# Side-chain replacements in a minibinder against ferrous iron transport protein A

The target was bacterial ferrous iron transport protein A.

Target sequence: MENEAGEKRMPLTRLPEKKRAKVVEITGGAHLRDKLMGMGVYAGRELLKLSCIGLRGPVVVKTGRSVVAIGYGMAGKITVEAL

Starting binder sequence: MLPEVKFLERIRAEGHTIHIFLYEMDDEEYRVIFFPEDSEDGTLFMSAAFRKPKDEEEARRKIEENLKKFLKFLEEQ

Structure prediction before any mutation:
Amino acid sequence: MENEAGEKRMPLTRLPEKKRAKVVEITGGAHLRDKLMGMGVYAGRELLKLSCIGLRGPVVVKTGRSVVAIGYGMAGKITVEAL
Amino acid sequence: MLPEVKFLERIRAEGHTIHIFLYEMDDEEYRVIFFPEDSEDGTLFMSAAFRKPKDEEEARRKIEENLKKFLKFLEEQ
Repeated sequence: MENEAGEKRMPLTRLPEKKRAKVVEITGGAHLRDKLMGMGVYAGRELLKLSCIGLRGPVVVKTGRSVVAIGYGMAGKITVEAL
Repeated sequence: MLPEVKFLERIRAEGHTIHIFLYEMDDEEYRVIFFPEDSEDGTLFMSAAFRKPKDEEEARRKIEENLKKFLKFLEEQ
């Protein structure tokens, strides 16, 4: 998906609050992907972005019944597609 | 229905800087998240659920109770 208004792939850090999205890709290596998978964040997973604090604070998402917090750096390595 | 943020705060406690997120998940359940800003592991946090408090004072008490648990958890790390 290229640069399209409202329907596009972006880092989780750029997803608007209260927006649903599907995880497309996690970059940064197998170790990071394994950690995120343990938290329920993996390719194909739907998530809802609940909050972030400021410009570079942790990102809080809901995945199914779980609510998890992801540090800003890691969140930037999670590519999502807004739903 | 979407969870509603009720409270966002950053505090200093026992040498840590901690982000606190409080959500109303639905009309029966609240959830609090504690995230330590100074952790090198961006996946370290604690989540706790409790029933919808009757007022702000009860919400604050529940947050404090769970914060104590989180601080103890951090000591064990």

All structures and outcomes described here were computed rather than measured, and real binding may differ.

## Round 1: P3K

Binder loop residue P3, which rested against target L50, was replaced with lysine. This was predicted to impair binding. The variant could not be placed reliably on the target, but a flexible, charged residue may be a poor substitute for proline beside a leucine.

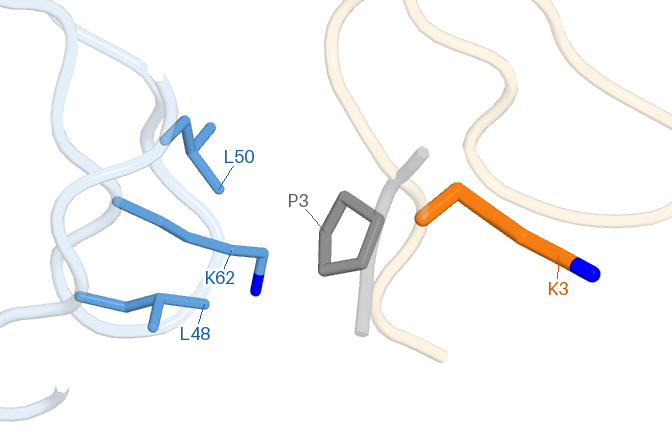
P3K, with the old side chain in gray, the new one in orange and target L48, L50 and K62 in blue. These views use one predicted model apiece and draw its polar contacts as dashes; only those that persist from model to model count as bonds in the text.

## Round 2: H19M

H19, in the binder's second strand, touched target I53 and P58 and was changed to methionine. Predicted binding was impaired. No dependable model of the complex emerged, so contacts could not explain the loss.

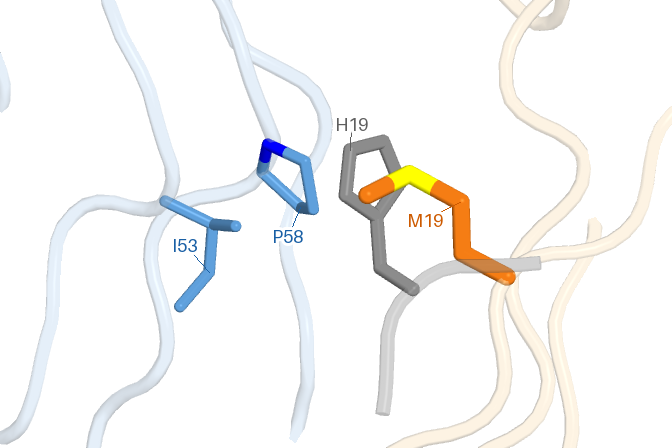
H19M beside target I53 and P58.

## Round 3: Y23L and R31Q

Two replacements were combined: Y23L removed a second-strand ring that contacted target L50, S51 and V60 and hydrogen-bonded to S51, while R31Q altered a third-strand neighbor of target V67. The pair was predicted to impair binding. The binding geometry became uncertain, and neither replacement could be blamed alone.

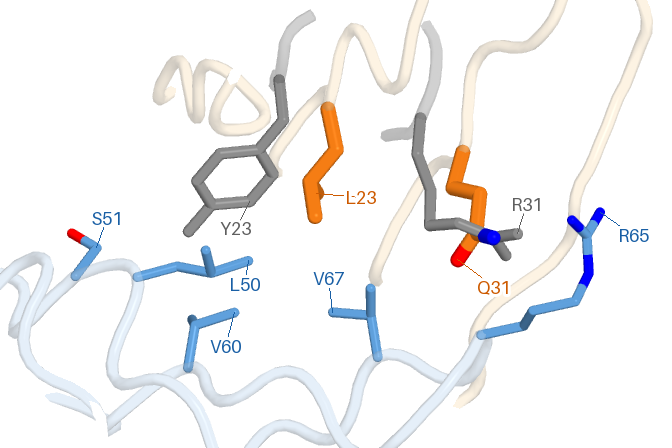
Y23L and R31Q with target L50, S51, V60, R65 and V67.

## Round 4: T43L

Leucine replaced binder loop residue T43, which lay against the target's helical residues K35, M39 and M74. The change was predicted to improve binding, and this variant succeeded the starting design as the reference. L43 contacted target K35, M39 and I70, and contacts around target S51 also shifted. A larger, nonpolar side chain probably suited the methionine and the hydrocarbon stem of the lysine better than threonine did.

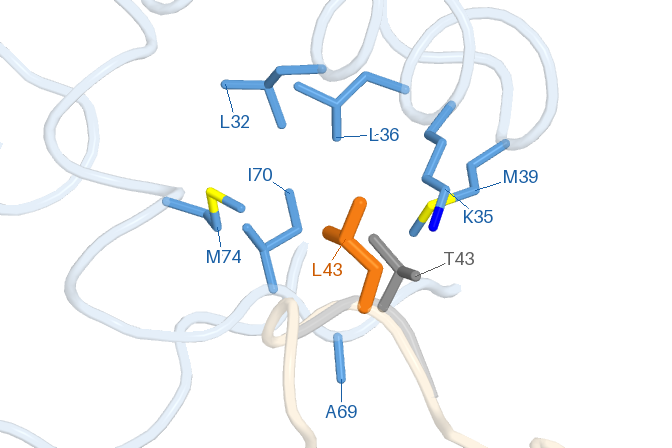
T43L among target K35, L36, M39, I70 and M74.

## Round 5: L43A

The new L43, in contact with target K35, M39 and I70, was shortened to alanine. Modelled binding was impaired, so leucine was retained. A43 only grazed target M39, supporting the idea that this site needed nonpolar bulk.

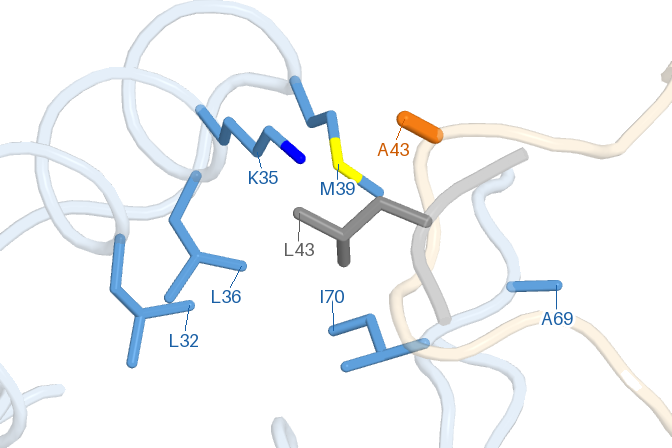
L43A near target K35, M39 and I70.

## Round 6: Y23A

Binder Y23, which covered target L50 and V60 and hydrogen-bonded to the S51 backbone, was reduced to alanine. The replacement was predicted to impair binding. A23 made no consistent contact, and binder L2, L8 and H19 lost their respective contacts with target L48, I53 and P58. The ring may have helped seat the surrounding interface.

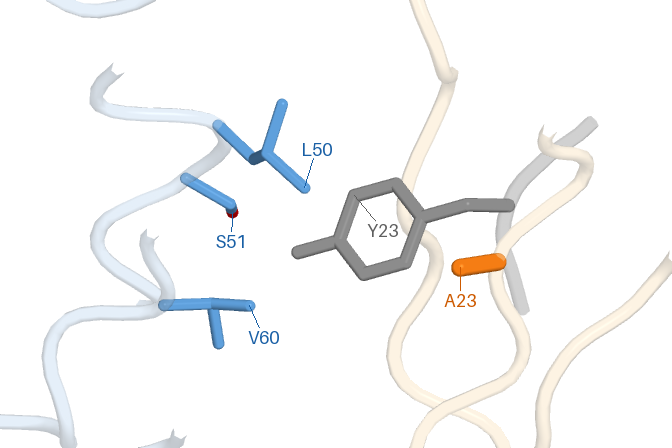
Y23A opposite target L50, S51 and V60.

## Round 7: I33V

In the binder's third strand, I33 leaned on target V67 and was trimmed to valine. Predicted binding improved, making this variant the reference. V33 lay in light contact with target V60, V67 and A69. The contacts offered no clear explanation, although a smaller, still β-branched residue may have fitted more easily against the target's strands.

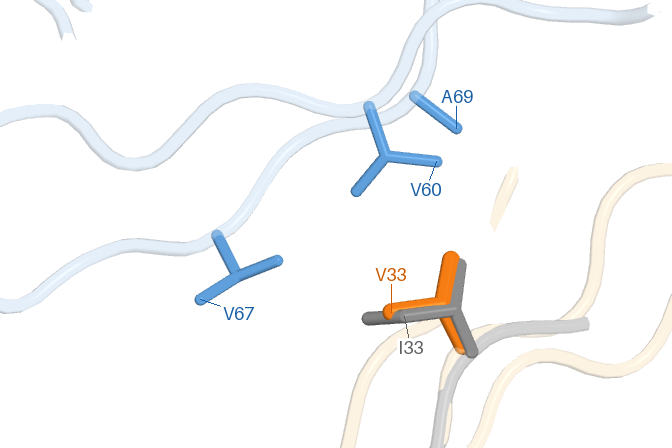
I33V facing target V60, V67 and A69.

## Round 8: V5L and L8Y

V5L and L8Y enlarged two residues in the binder's first strand, where V5 touched target S51 and L8 touched target C52 and I53. Together they were predicted to improve binding, and both entered the reference. L5 brushed target S51 and I53, Y8 lay against I53, and the hydrogen bond from binder Y23 moved from the backbone of S51 to its side chain. Better coverage of this target segment was a plausible cause, though the two contributions were not separated.

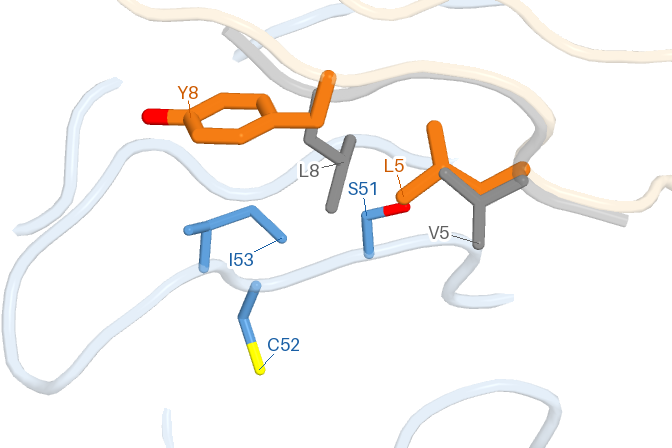
V5L and L8Y alongside target S51, C52 and I53.

## Round 9: E40P and F45M

The binder loop replacements E40P and F45M were made together; E40 had no persistent partner, whereas F45 met target M39, V68 and A69. Computed binding improved, and both were carried forward. P40 stayed clear of the target and M45 kept the same partners, while binder D41 gained contact with target L32 and binder S47 hydrogen-bonded to the target V67 backbone. Either loop stiffening by proline or a more adaptable fit by methionine could have been responsible.

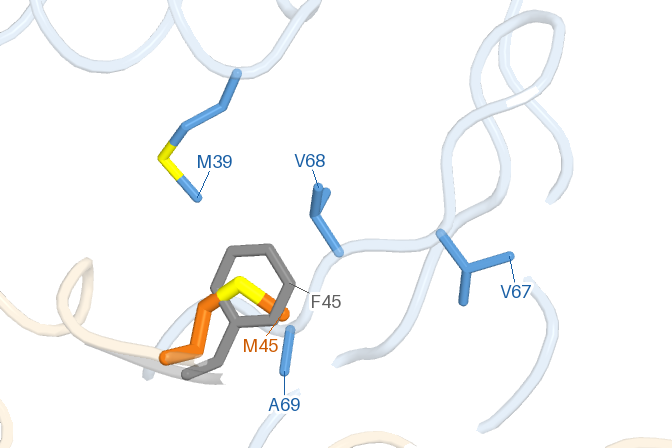
F45M with target M39, V67, V68 and A69.

## Round 10: P3F and F21L

P3F changed the binder proline beside target L50, and F21L removed a second-strand ring spanning target S51, I53, P58 and V60. The combination was predicted to impair binding severely. F3 reached target L48, L50 and K62, but L21 retained only I53. Loss of the broad aromatic contact was a likely cause, although removing the proline, unfavorable in round 1, may also have mattered.

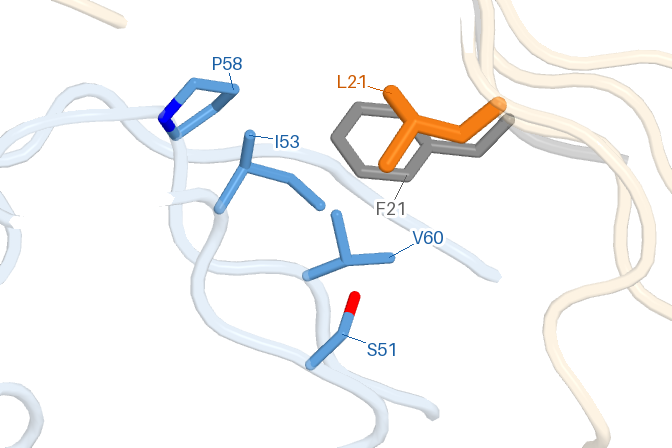
F21L beside target S51, I53, P58 and V60.

## Round 11: R31V and L43Y

Valine replaced binder R31, which touched target V67 and hydrogen-bonded to the R65 backbone, and tyrosine replaced L43, then nestled among target K35, L36, M39 and M74. The result was a predicted impairment of binding. V31 lacked the hydrogen bond, Y43 missed L36, and binder D41 lost both its contact with target L32 and its salt bridge to K35. Tyrosine may have crowded the helical site, but its effect could not be separated from the loss of arginine.

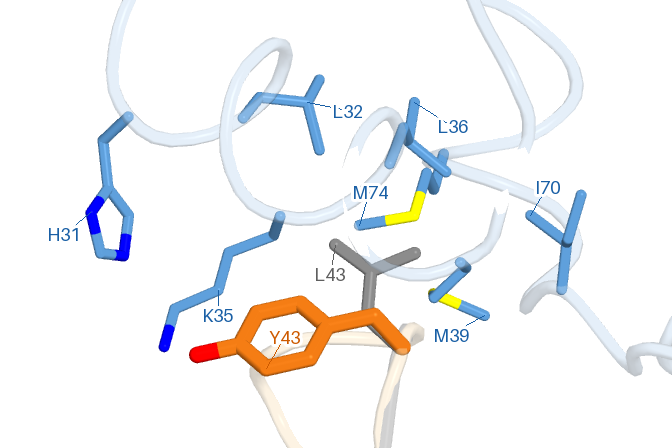
L43Y among target L32, K35, L36, M39 and M74.

## Round 12: D41E and M45L

D41E lengthened the binder residue that touched target L32 and paired with K35, while M45L introduced branching against target M39, V68 and A69. Predicted binding was strongly impaired. E41 kept the salt bridge and added a hydrogen bond to target H31, and L45 kept the same neighbors. However, binder S47 lost its bond to the target V67 backbone and binder F21 lost target S51, suggesting that one or both replacements disturbed the wider fit.

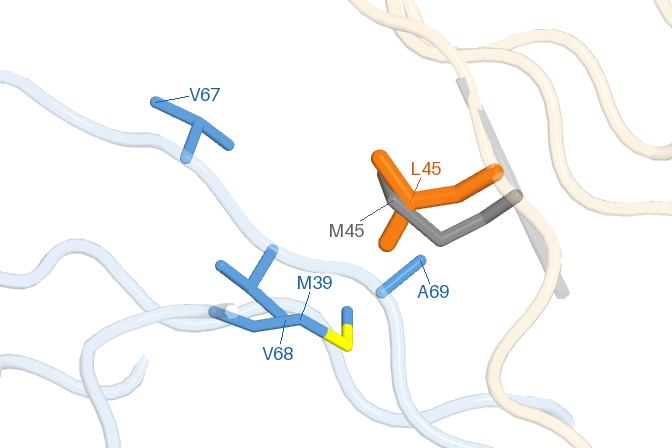
M45L near target M39, V67, V68 and A69.

## Round 13: F35W

Third-strand binder residue F35, which sat against target P58, A69, I70 and G71, was enlarged to tryptophan. Binding was predicted to be essentially unchanged, and the reference kept F35. W35 gave up target I70, which binder L43 picked up, so the larger ring seemed merely to redistribute contacts.

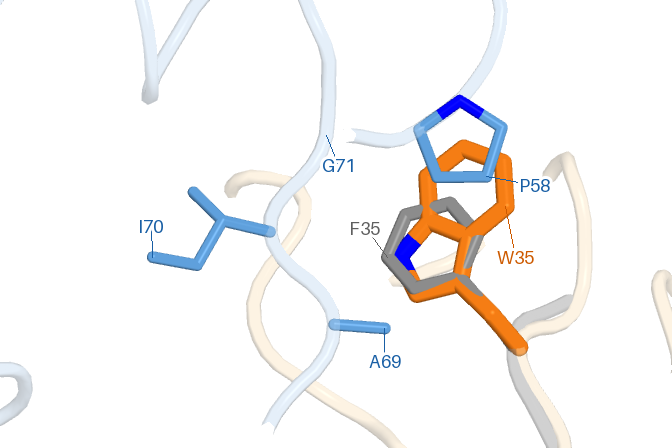
F35W against target P58, A69, I70 and G71.

## Round 14: Y23F

Y23F removed the hydroxyl from the binder tyrosine that contacted target L50 and V60 and hydrogen-bonded to S51. This left predicted binding about the same, and tyrosine stayed. F23 touched all three residues without the hydrogen bond, implying that the ring supplied most of the benefit.

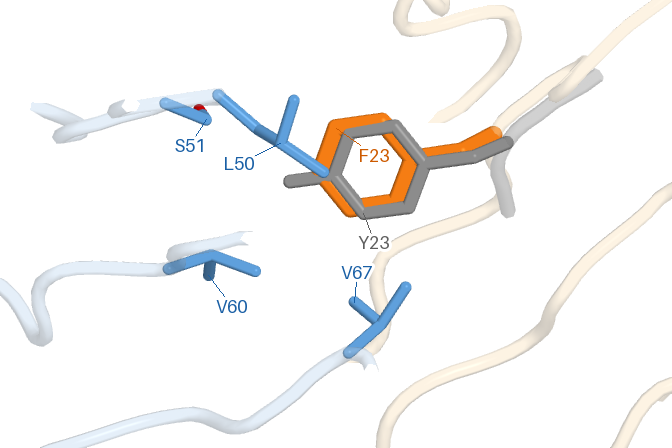
Y23F with target L50, S51, V60 and V67.

## Round 15: L5G

Binder L5, which made only glancing contact with target S51, was replaced with glycine. The change was predicted to impair binding greatly. G5 had no lasting target contact, but so small a loss hardly explained the outcome. Glycine favors strands much less than valine or leucine does and may have destabilized the binder's sheet.

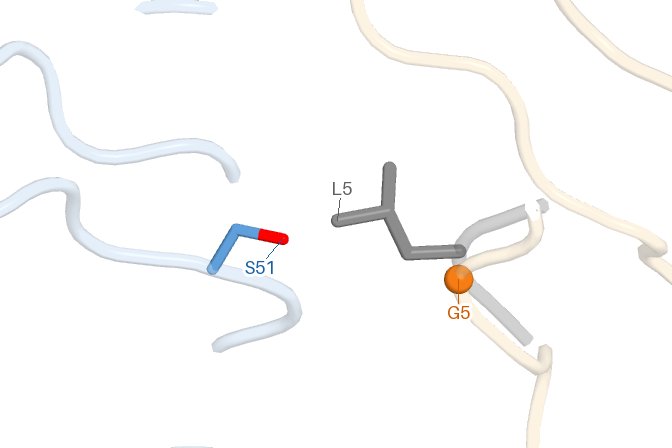
L5G next to target S51.

## Round 16: Y23S

Serine replaced binder Y23, which lay over target L50 and V60 and hydrogen-bonded to S51. A large impairment of binding was predicted. The complex could not be modelled with confidence, but the outcome fitted the other variants here in suggesting that a hydroxyl could not stand in for the aromatic ring.

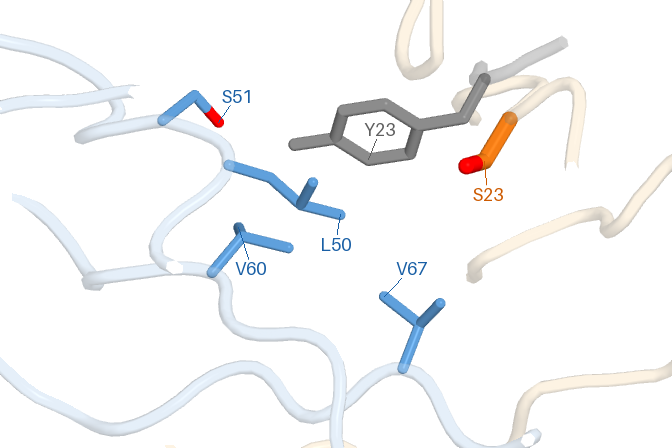
Y23S opposite target L50, S51, V60 and V67.

## Round 17: M25E

Second-strand binder residue M25, in contact with target K62 and V67, was changed to glutamate. The predicted effect on binding was neutral, and the reference was retained. E25 formed a salt bridge with K62 but left V67, and binder R31 and S47 lost their hydrogen bonds to the target backbone. These losses may have offset the new charge pair.

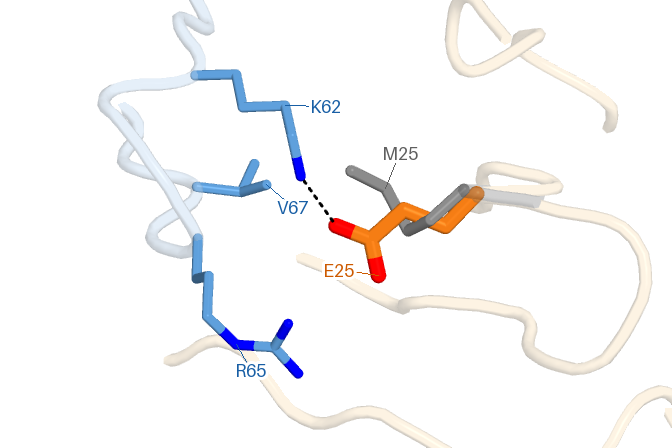
M25E near target K62, R65 and V67.

## Final design and target preferences

The best design was the reference established in round 9, carrying V5L, L8Y, I33V, E40P, T43L and F45M. It was predicted to bind far better than the starting design, with a confidently modelled interface.

Final binder sequence: MLPELKFYERIRAEGHTIHIFLYEMDDEEYRVVFFPEDSPDGLLMMSAAFRKPKDEEEARRKIEENLKKFLKFLEEQ

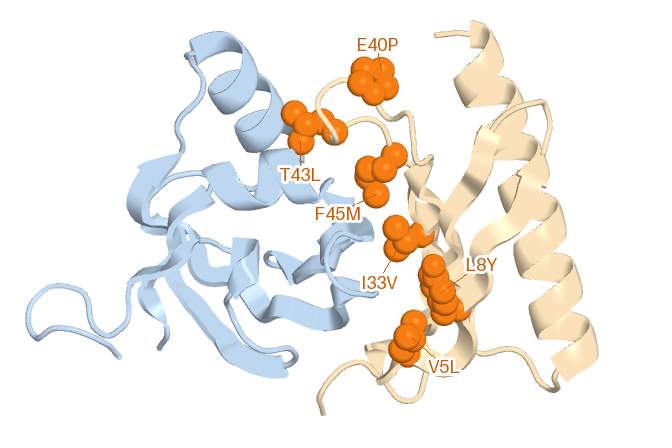
The final complex, with the target in pale blue, the binder in pale orange and side chains that differ from the start as orange spheres.

The predictions favored a largely nonpolar binder sheet against the target's strands. Aromatic residues at binder positions 21, 23 and 35 covered target L50, I53, P58, V60 and A69. The evidence for a ring was clearest at 23, where tyrosine and phenylalanine both served, while 35 tolerated tryptophan. Nearby, the binder fared best with P3, H19, the compact V33 and the L5/Y8 pair.

Against the target's helices, the predictions favored leucine at binder position 43, supported by the P40/M45 pair. Polar contacts completed the modelled interface: binder D41 paired with target K35, and binder R31, G42 and S47 hydrogen-bonded to the backbone of target R65, G71 and V67, respectively.

The predictions disfavored small residues at binder positions 23 and 43, glycine at 5, lysine at 3 and methionine at 19, as well as the combinations Y23L/R31Q, P3F/F21L, R31V/L43Y and D41E/M45L. An added salt bridge or hydrogen bond brought no predicted gain when existing contacts were lost alongside it.